# Shaping a nanobody against molybdopterin synthase

The target is the catalytic subunit of bacterial molybdopterin synthase, an enzyme of molybdenum cofactor biosynthesis.

Target sequence: MIAEITRAKIDGWRFDLRAHPQPQAGAEVVFTGVVRDTEGGRRIGALVYEHYEGMAQKELEKLALGAAERFGILDLRCVHRVGVIPVHEAAIVVLVRSKHRAEGFAAASWFMDRLKEVVPIWKTGSREA

Starting nanobody: QVQLVESGGGLVQAGGTLKLSCAASGSGLNFVVRAWYRQAPGKQRELVASIARTGNTYYADSVKGRFTISKDNAENTLYLRMNSLKPEDTAVYYCKAIIQVGGDNYAYWGQGTQVTVSS

The site on the target spans a helix bearing M55, E59 and K62, the loop residue Y52, and the stretch from K116 to T124, which runs from a helix into a strand. Numbering is sequential along each chain and follows no antibody scheme. Every structure and outcome here is predicted by computation rather than measured.

## CDR2 and the CDR3 tip

What does A52→L do in the binder's CDR2?

It gives a predicted gain and becomes the running best. Alanine touches target M55, whereas leucine reaches target E59, probably filling more space beside the helix. Elsewhere, binder Y106 gains a hydrogen bond to target E39.

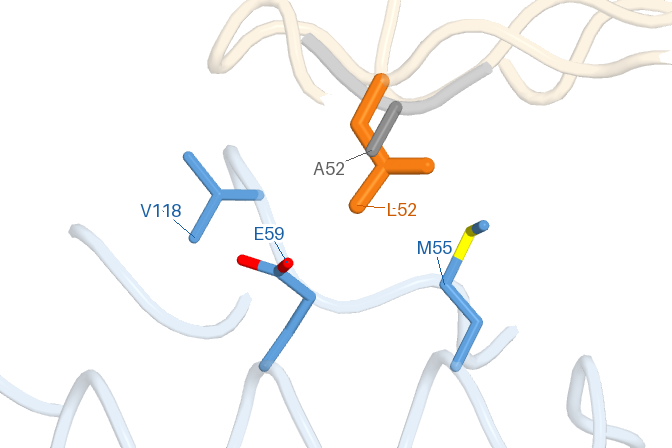
A52→L, with the old side chain gray, the new one orange, and target M55, E59 and V118 blue. Dashes in these pictures mark polar contacts in a single prediction; only those that persist from model to model count as bonds in the text.

How does a mutant with S50→N and D104→H fare?

It is far inferior by the score, and cannot be placed reliably on the target. Binder S50 only grazes target M55, but D104 forms salt bridges with target K116 and K123. Losing that negative charge is a plausible cause, though neither change is tested alone.

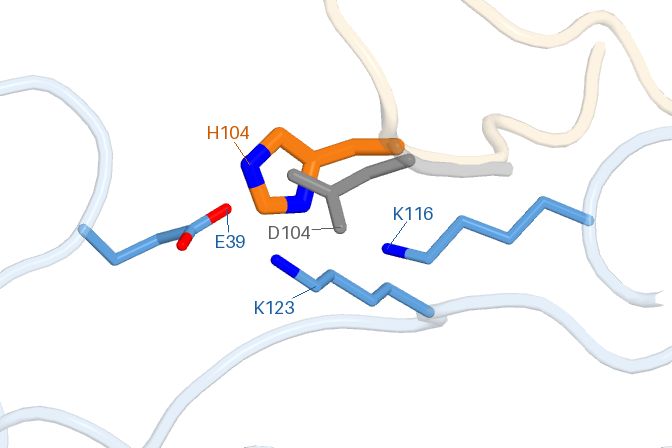
D104→H laid onto the earlier pose, with target E39, K116 and K123.

What follows from R53→F?

A large predicted loss follows. Binder R53 rests against target E117, and with phenylalanine no dependable binding mode emerges. This acidic spot may suit a flexible, positive side chain better than a rigid, nonpolar ring.

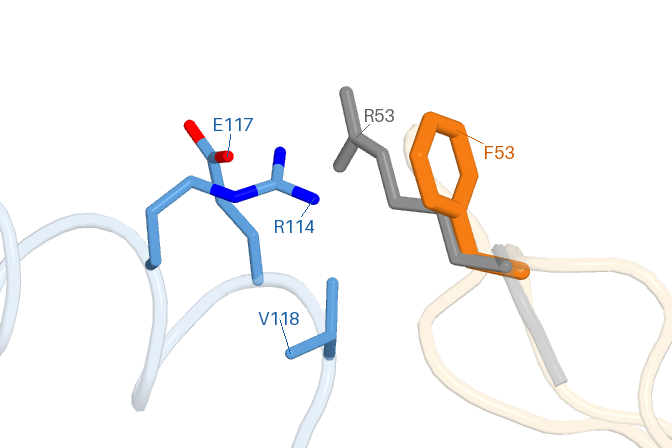
R53→F near target R114, E117 and V118.

What happens when L52→A is paired with T54→G?

The predicted effect is strongly negative. Binder L52 had touched target E59, and T54 target V118, but the mutant's placement is uncertain. Since the starting design forms an interface with A52, suspicion falls on glycine, which removes a contacting side chain and may loosen the loop.

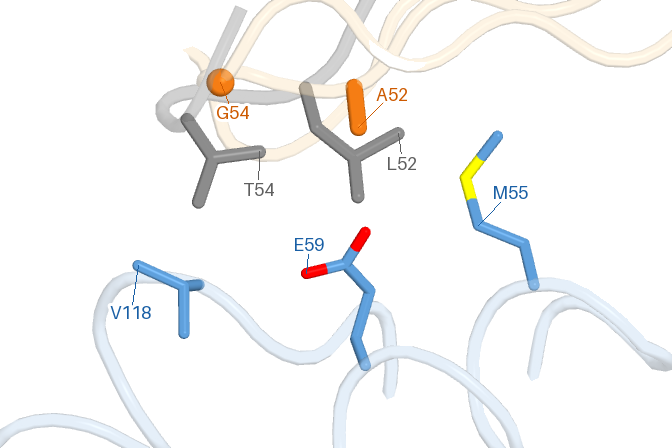
L52→A and T54→G beside target M55, E59 and V118.

## Around target M55 and W122

How does Y58→D compare with the running best?

It is about level by the score and is not kept. Aspartate lies against target M55, as tyrosine does, so the ring seems dispensable. Binder L52 picks up target P120, while binder R53 loses target E117.

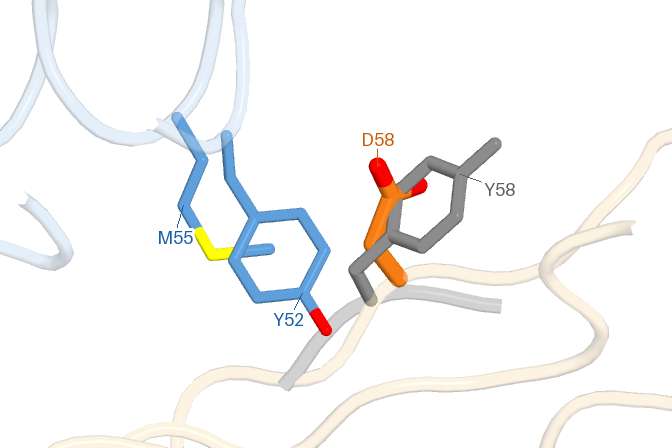
Y58→D with target Y52 and M55.

In CDR3, what is the effect of I98→D?

The mutant suffers a large predicted loss. Binder I98 sits against target W122, and with aspartate no convincing complex is predicted. Placing a charge against that ring probably costs both hydrophobic contact and favorable hydration.

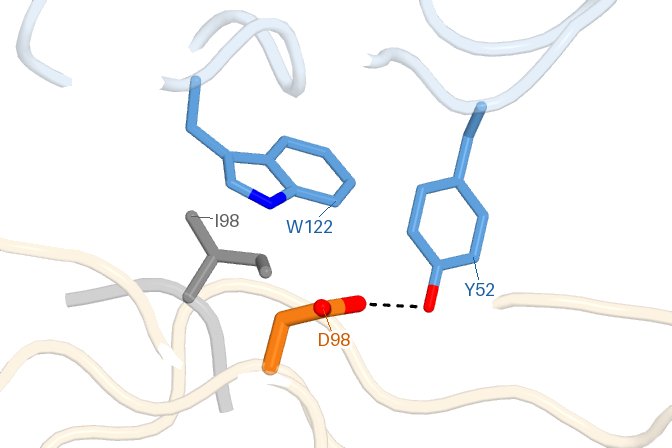
I98→D with target Y52 and W122.

## CDR2 along the target helix

What do N56→S and T57→I do together?

Their predicted effect is positive, and both are carried forward. Binder S56 keeps asparagine's hydrogen bond to target E59 and adds one to target K62, while binder T54 regains its starting hydrogen bond and packing with E59. Position 57 has no consistent contact before or after. The shorter serine may let the loop settle closer, but the credit cannot be divided.

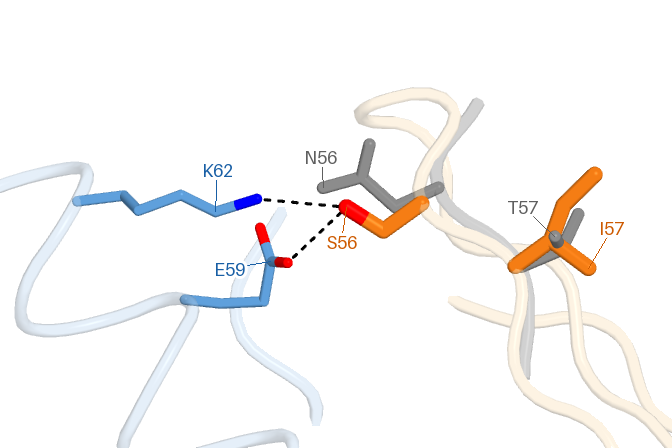
N56→S and T57→I with target E59 and K62.

On this background, what comes of Y58→D?

The mutant is superior by the score and becomes the running best. Binder position 58 trades its contact with target M55 for a hydrogen bond to target Y52, which binder S50 now also touches and hydrogen-bonds. The same change was neutral earlier, so its value appears to depend on its neighbors at 56 and 57.

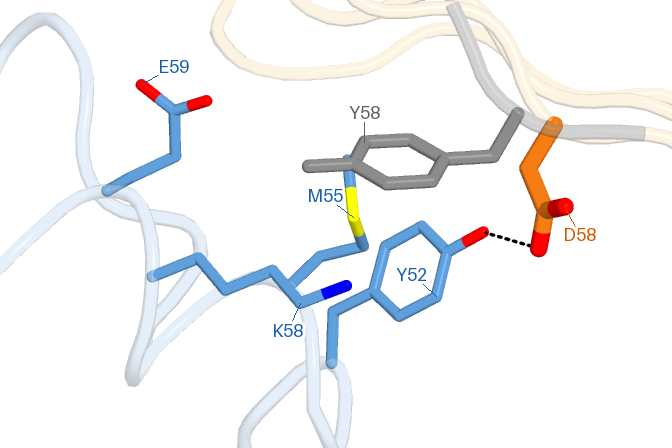
Y58→D amid target Y52, M55, K58 and E59.

## CDR3 along the target strand

Where does S56→F with N105→S lead?

It leads to a large predicted loss. Binder F56 touches target M55 in place of bonding to E59, and binder L52 loses target P120. Binder S105 keeps the contact with target W122 and the backbone pairing with K123, but lacks asparagine's hydrogen bonds to the target backbone at K116 and I121. Lost polar bonds at either position could be responsible.

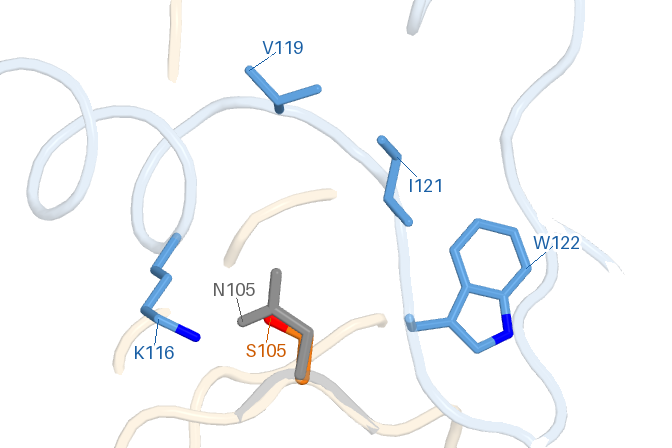
N105→S with target K116, V119, I121 and W122.

What about V33→A in CDR1, combined with A107→P?

The pair brings a predicted gain and joins the running best. Binder A33 keeps target Y52 but gives up P120, while binder P107 retains target W122 and adds T124. Binder S50 loses its hydrogen bond to target Y52, and binder D104 is no longer close to the like-charged target E39. Proline may help by broadening contact and stiffening CDR3, although its share is not isolated.

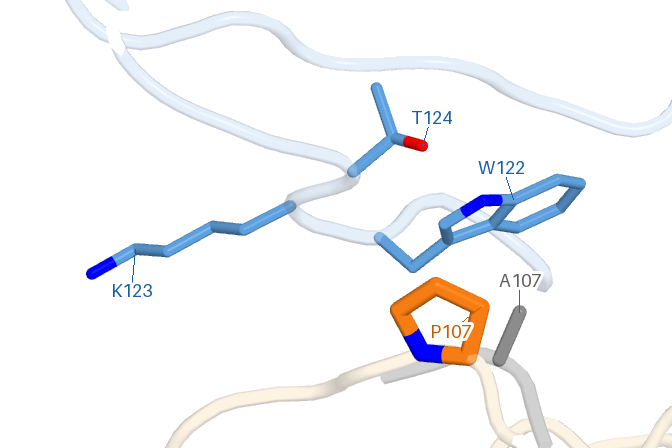
A107→P beside target W122, K123 and T124.

How does the design respond to G103→N?

The predicted effect is neutral, so glycine stays. Glycine only brushes target K116, whereas the mutant makes a backbone hydrogen bond to it. Binder D104 again approaches target E39, and that repulsion may offset the bond.

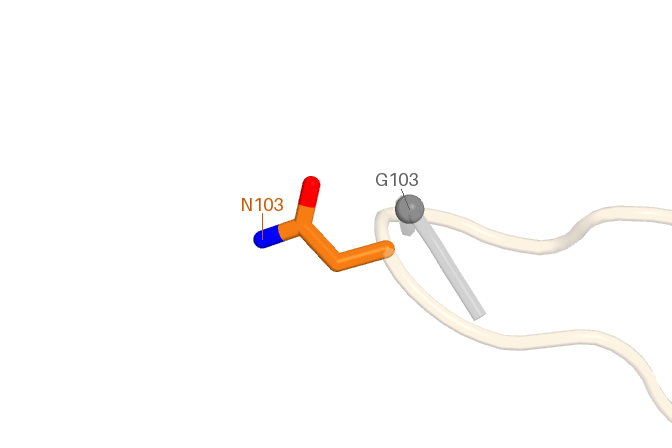
G103→N, with no target residue near enough to draw.

And G103→D?

This mutant also roughly ties by the score and is set aside. It makes the same backbone bond to target K116 without the added repulsion, which suggests that the bond itself is worth little.

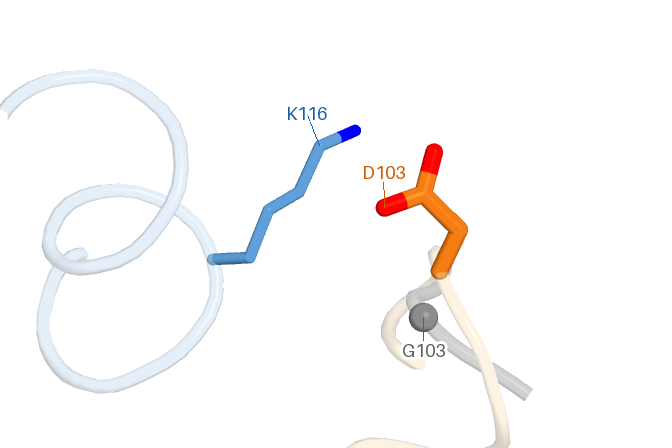
G103→D with target K116.

## Across CDR2 and CDR3

What results from I57→M plus I98→Y?

The predicted loss is large, with no reliable pose. Binder I57 scarcely meets target M55, while I98 lies against target W122. Tyrosine may be too bulky there. Together with the aspartate result, this suggests a preference for an aliphatic residue at 98, though methionine could contribute.

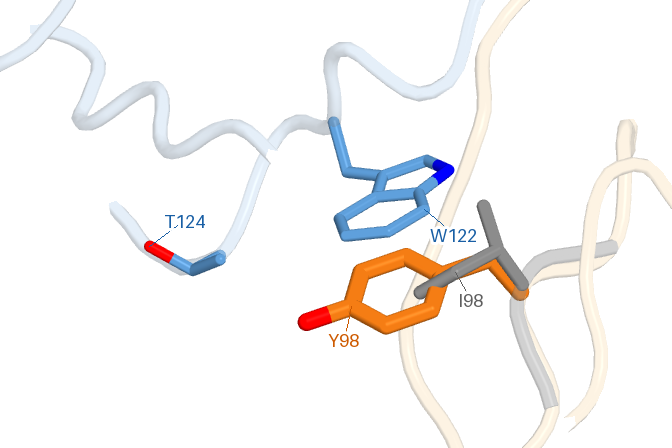
I98→Y with target W122 and T124.

How do the reversions S56→N and D58→Y fare?

The mutant is inferior by the score. In both it and the running best, binder position 56 hydrogen-bonds to target E59 and position 58 touches target M55, so the contacts do not explain the difference.

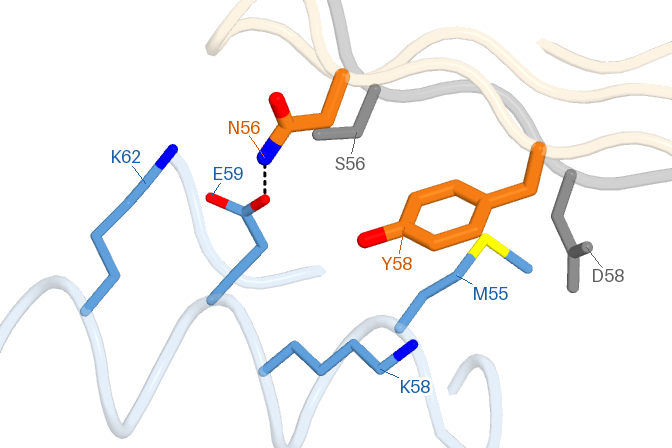
S56→N and D58→Y with target M55, K58, E59 and K62.

What is the outcome of D58→N with N105→D?

The predicted effect is strongly negative, and the complex becomes uncertain. Binder D58 had touched target M55, and N105 had bonded to the target backbone at K116 and I121. Aspartate cannot donate hydrogen bonds as asparagine does, a likely explanation, although the change at 58 may also matter.

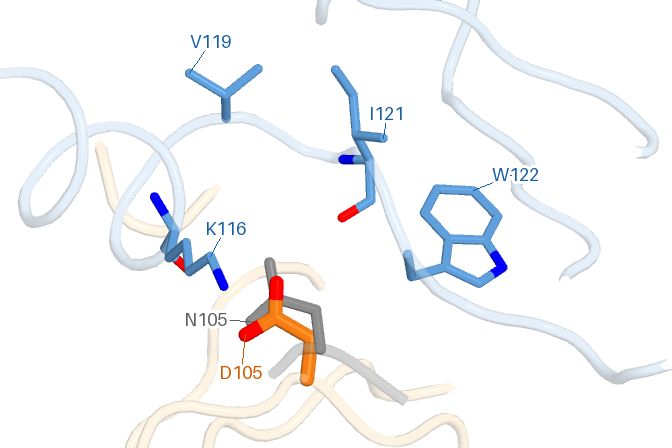
N105→D laid onto the earlier pose, with target K116, V119, I121 and W122.

What do the binder changes L52→Y and K96→N produce?

They produce a large predicted loss, leaving no trustworthy placement. Binder L52 nestles among target M55, E59 and P120, where tyrosine may not fit. Binder K96 lies against target W122, which the shorter asparagine may not reach. Either could account for the result.

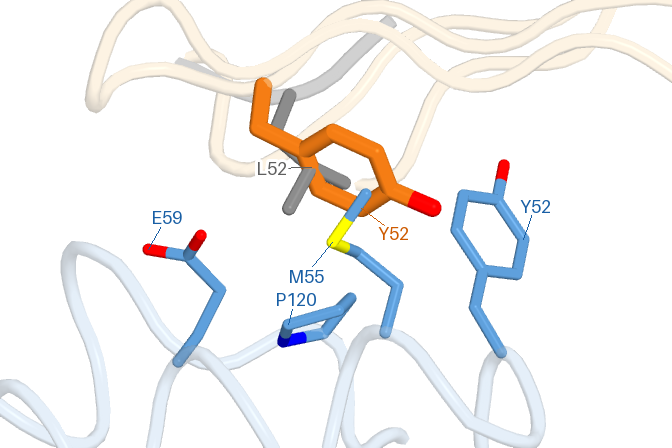
Binder L52→Y with target Y52, M55, E59 and P120.

## The whole interface

The overall best carries V33→A, A52→L, N56→S, T57→I, Y58→D and A107→P. It is far superior to the start by the score, and its interface is predicted with confidence.

Final nanobody: QVQLVESGGGLVQAGGTLKLSCAASGSGLNFVARAWYRQAPGKQRELVASILRTGSIDYADSVKGRFTISKDNAENTLYLRMNSLKPEDTAVYYCKAIIQVGGDNYPYWGQGTQVTVSS

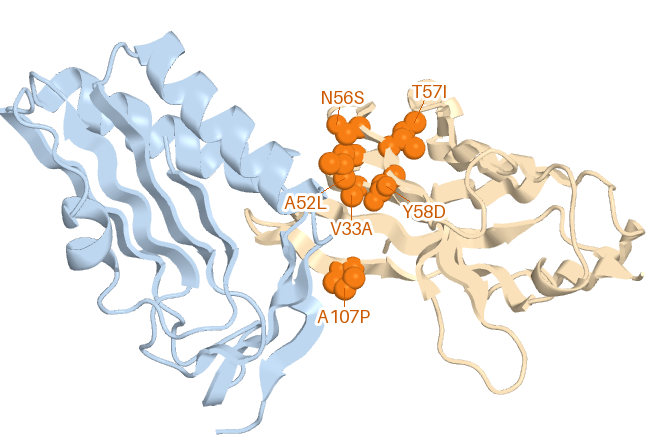
The final complex, with the target pale blue, the binder pale orange, and side chains that differ from the start as orange spheres.

Along the target's M55–E59 helix, the predictions favor leucine at binder position 52 and small hydrogen-bonding residues, T54 and S56, facing target E59. Binder R53 is worth retaining, and D58 is favored once S56 and I57 are present. Binder A33, Y37, L47 and S50 surround target Y52.

Along the target strand, they favor binder K96, I98 and P107 against target W122, an amide at binder 105 to bond with the target backbone, and an acid at binder 104 to pair with target K116 and K123.

The predictions argue against phenylalanine at binder 53, glycine at 54 and aspartate at 98. On the less certain evidence of paired changes, they also discourage aromatic rings at 52, 56 and 98, and replacing K96, D104 or N105.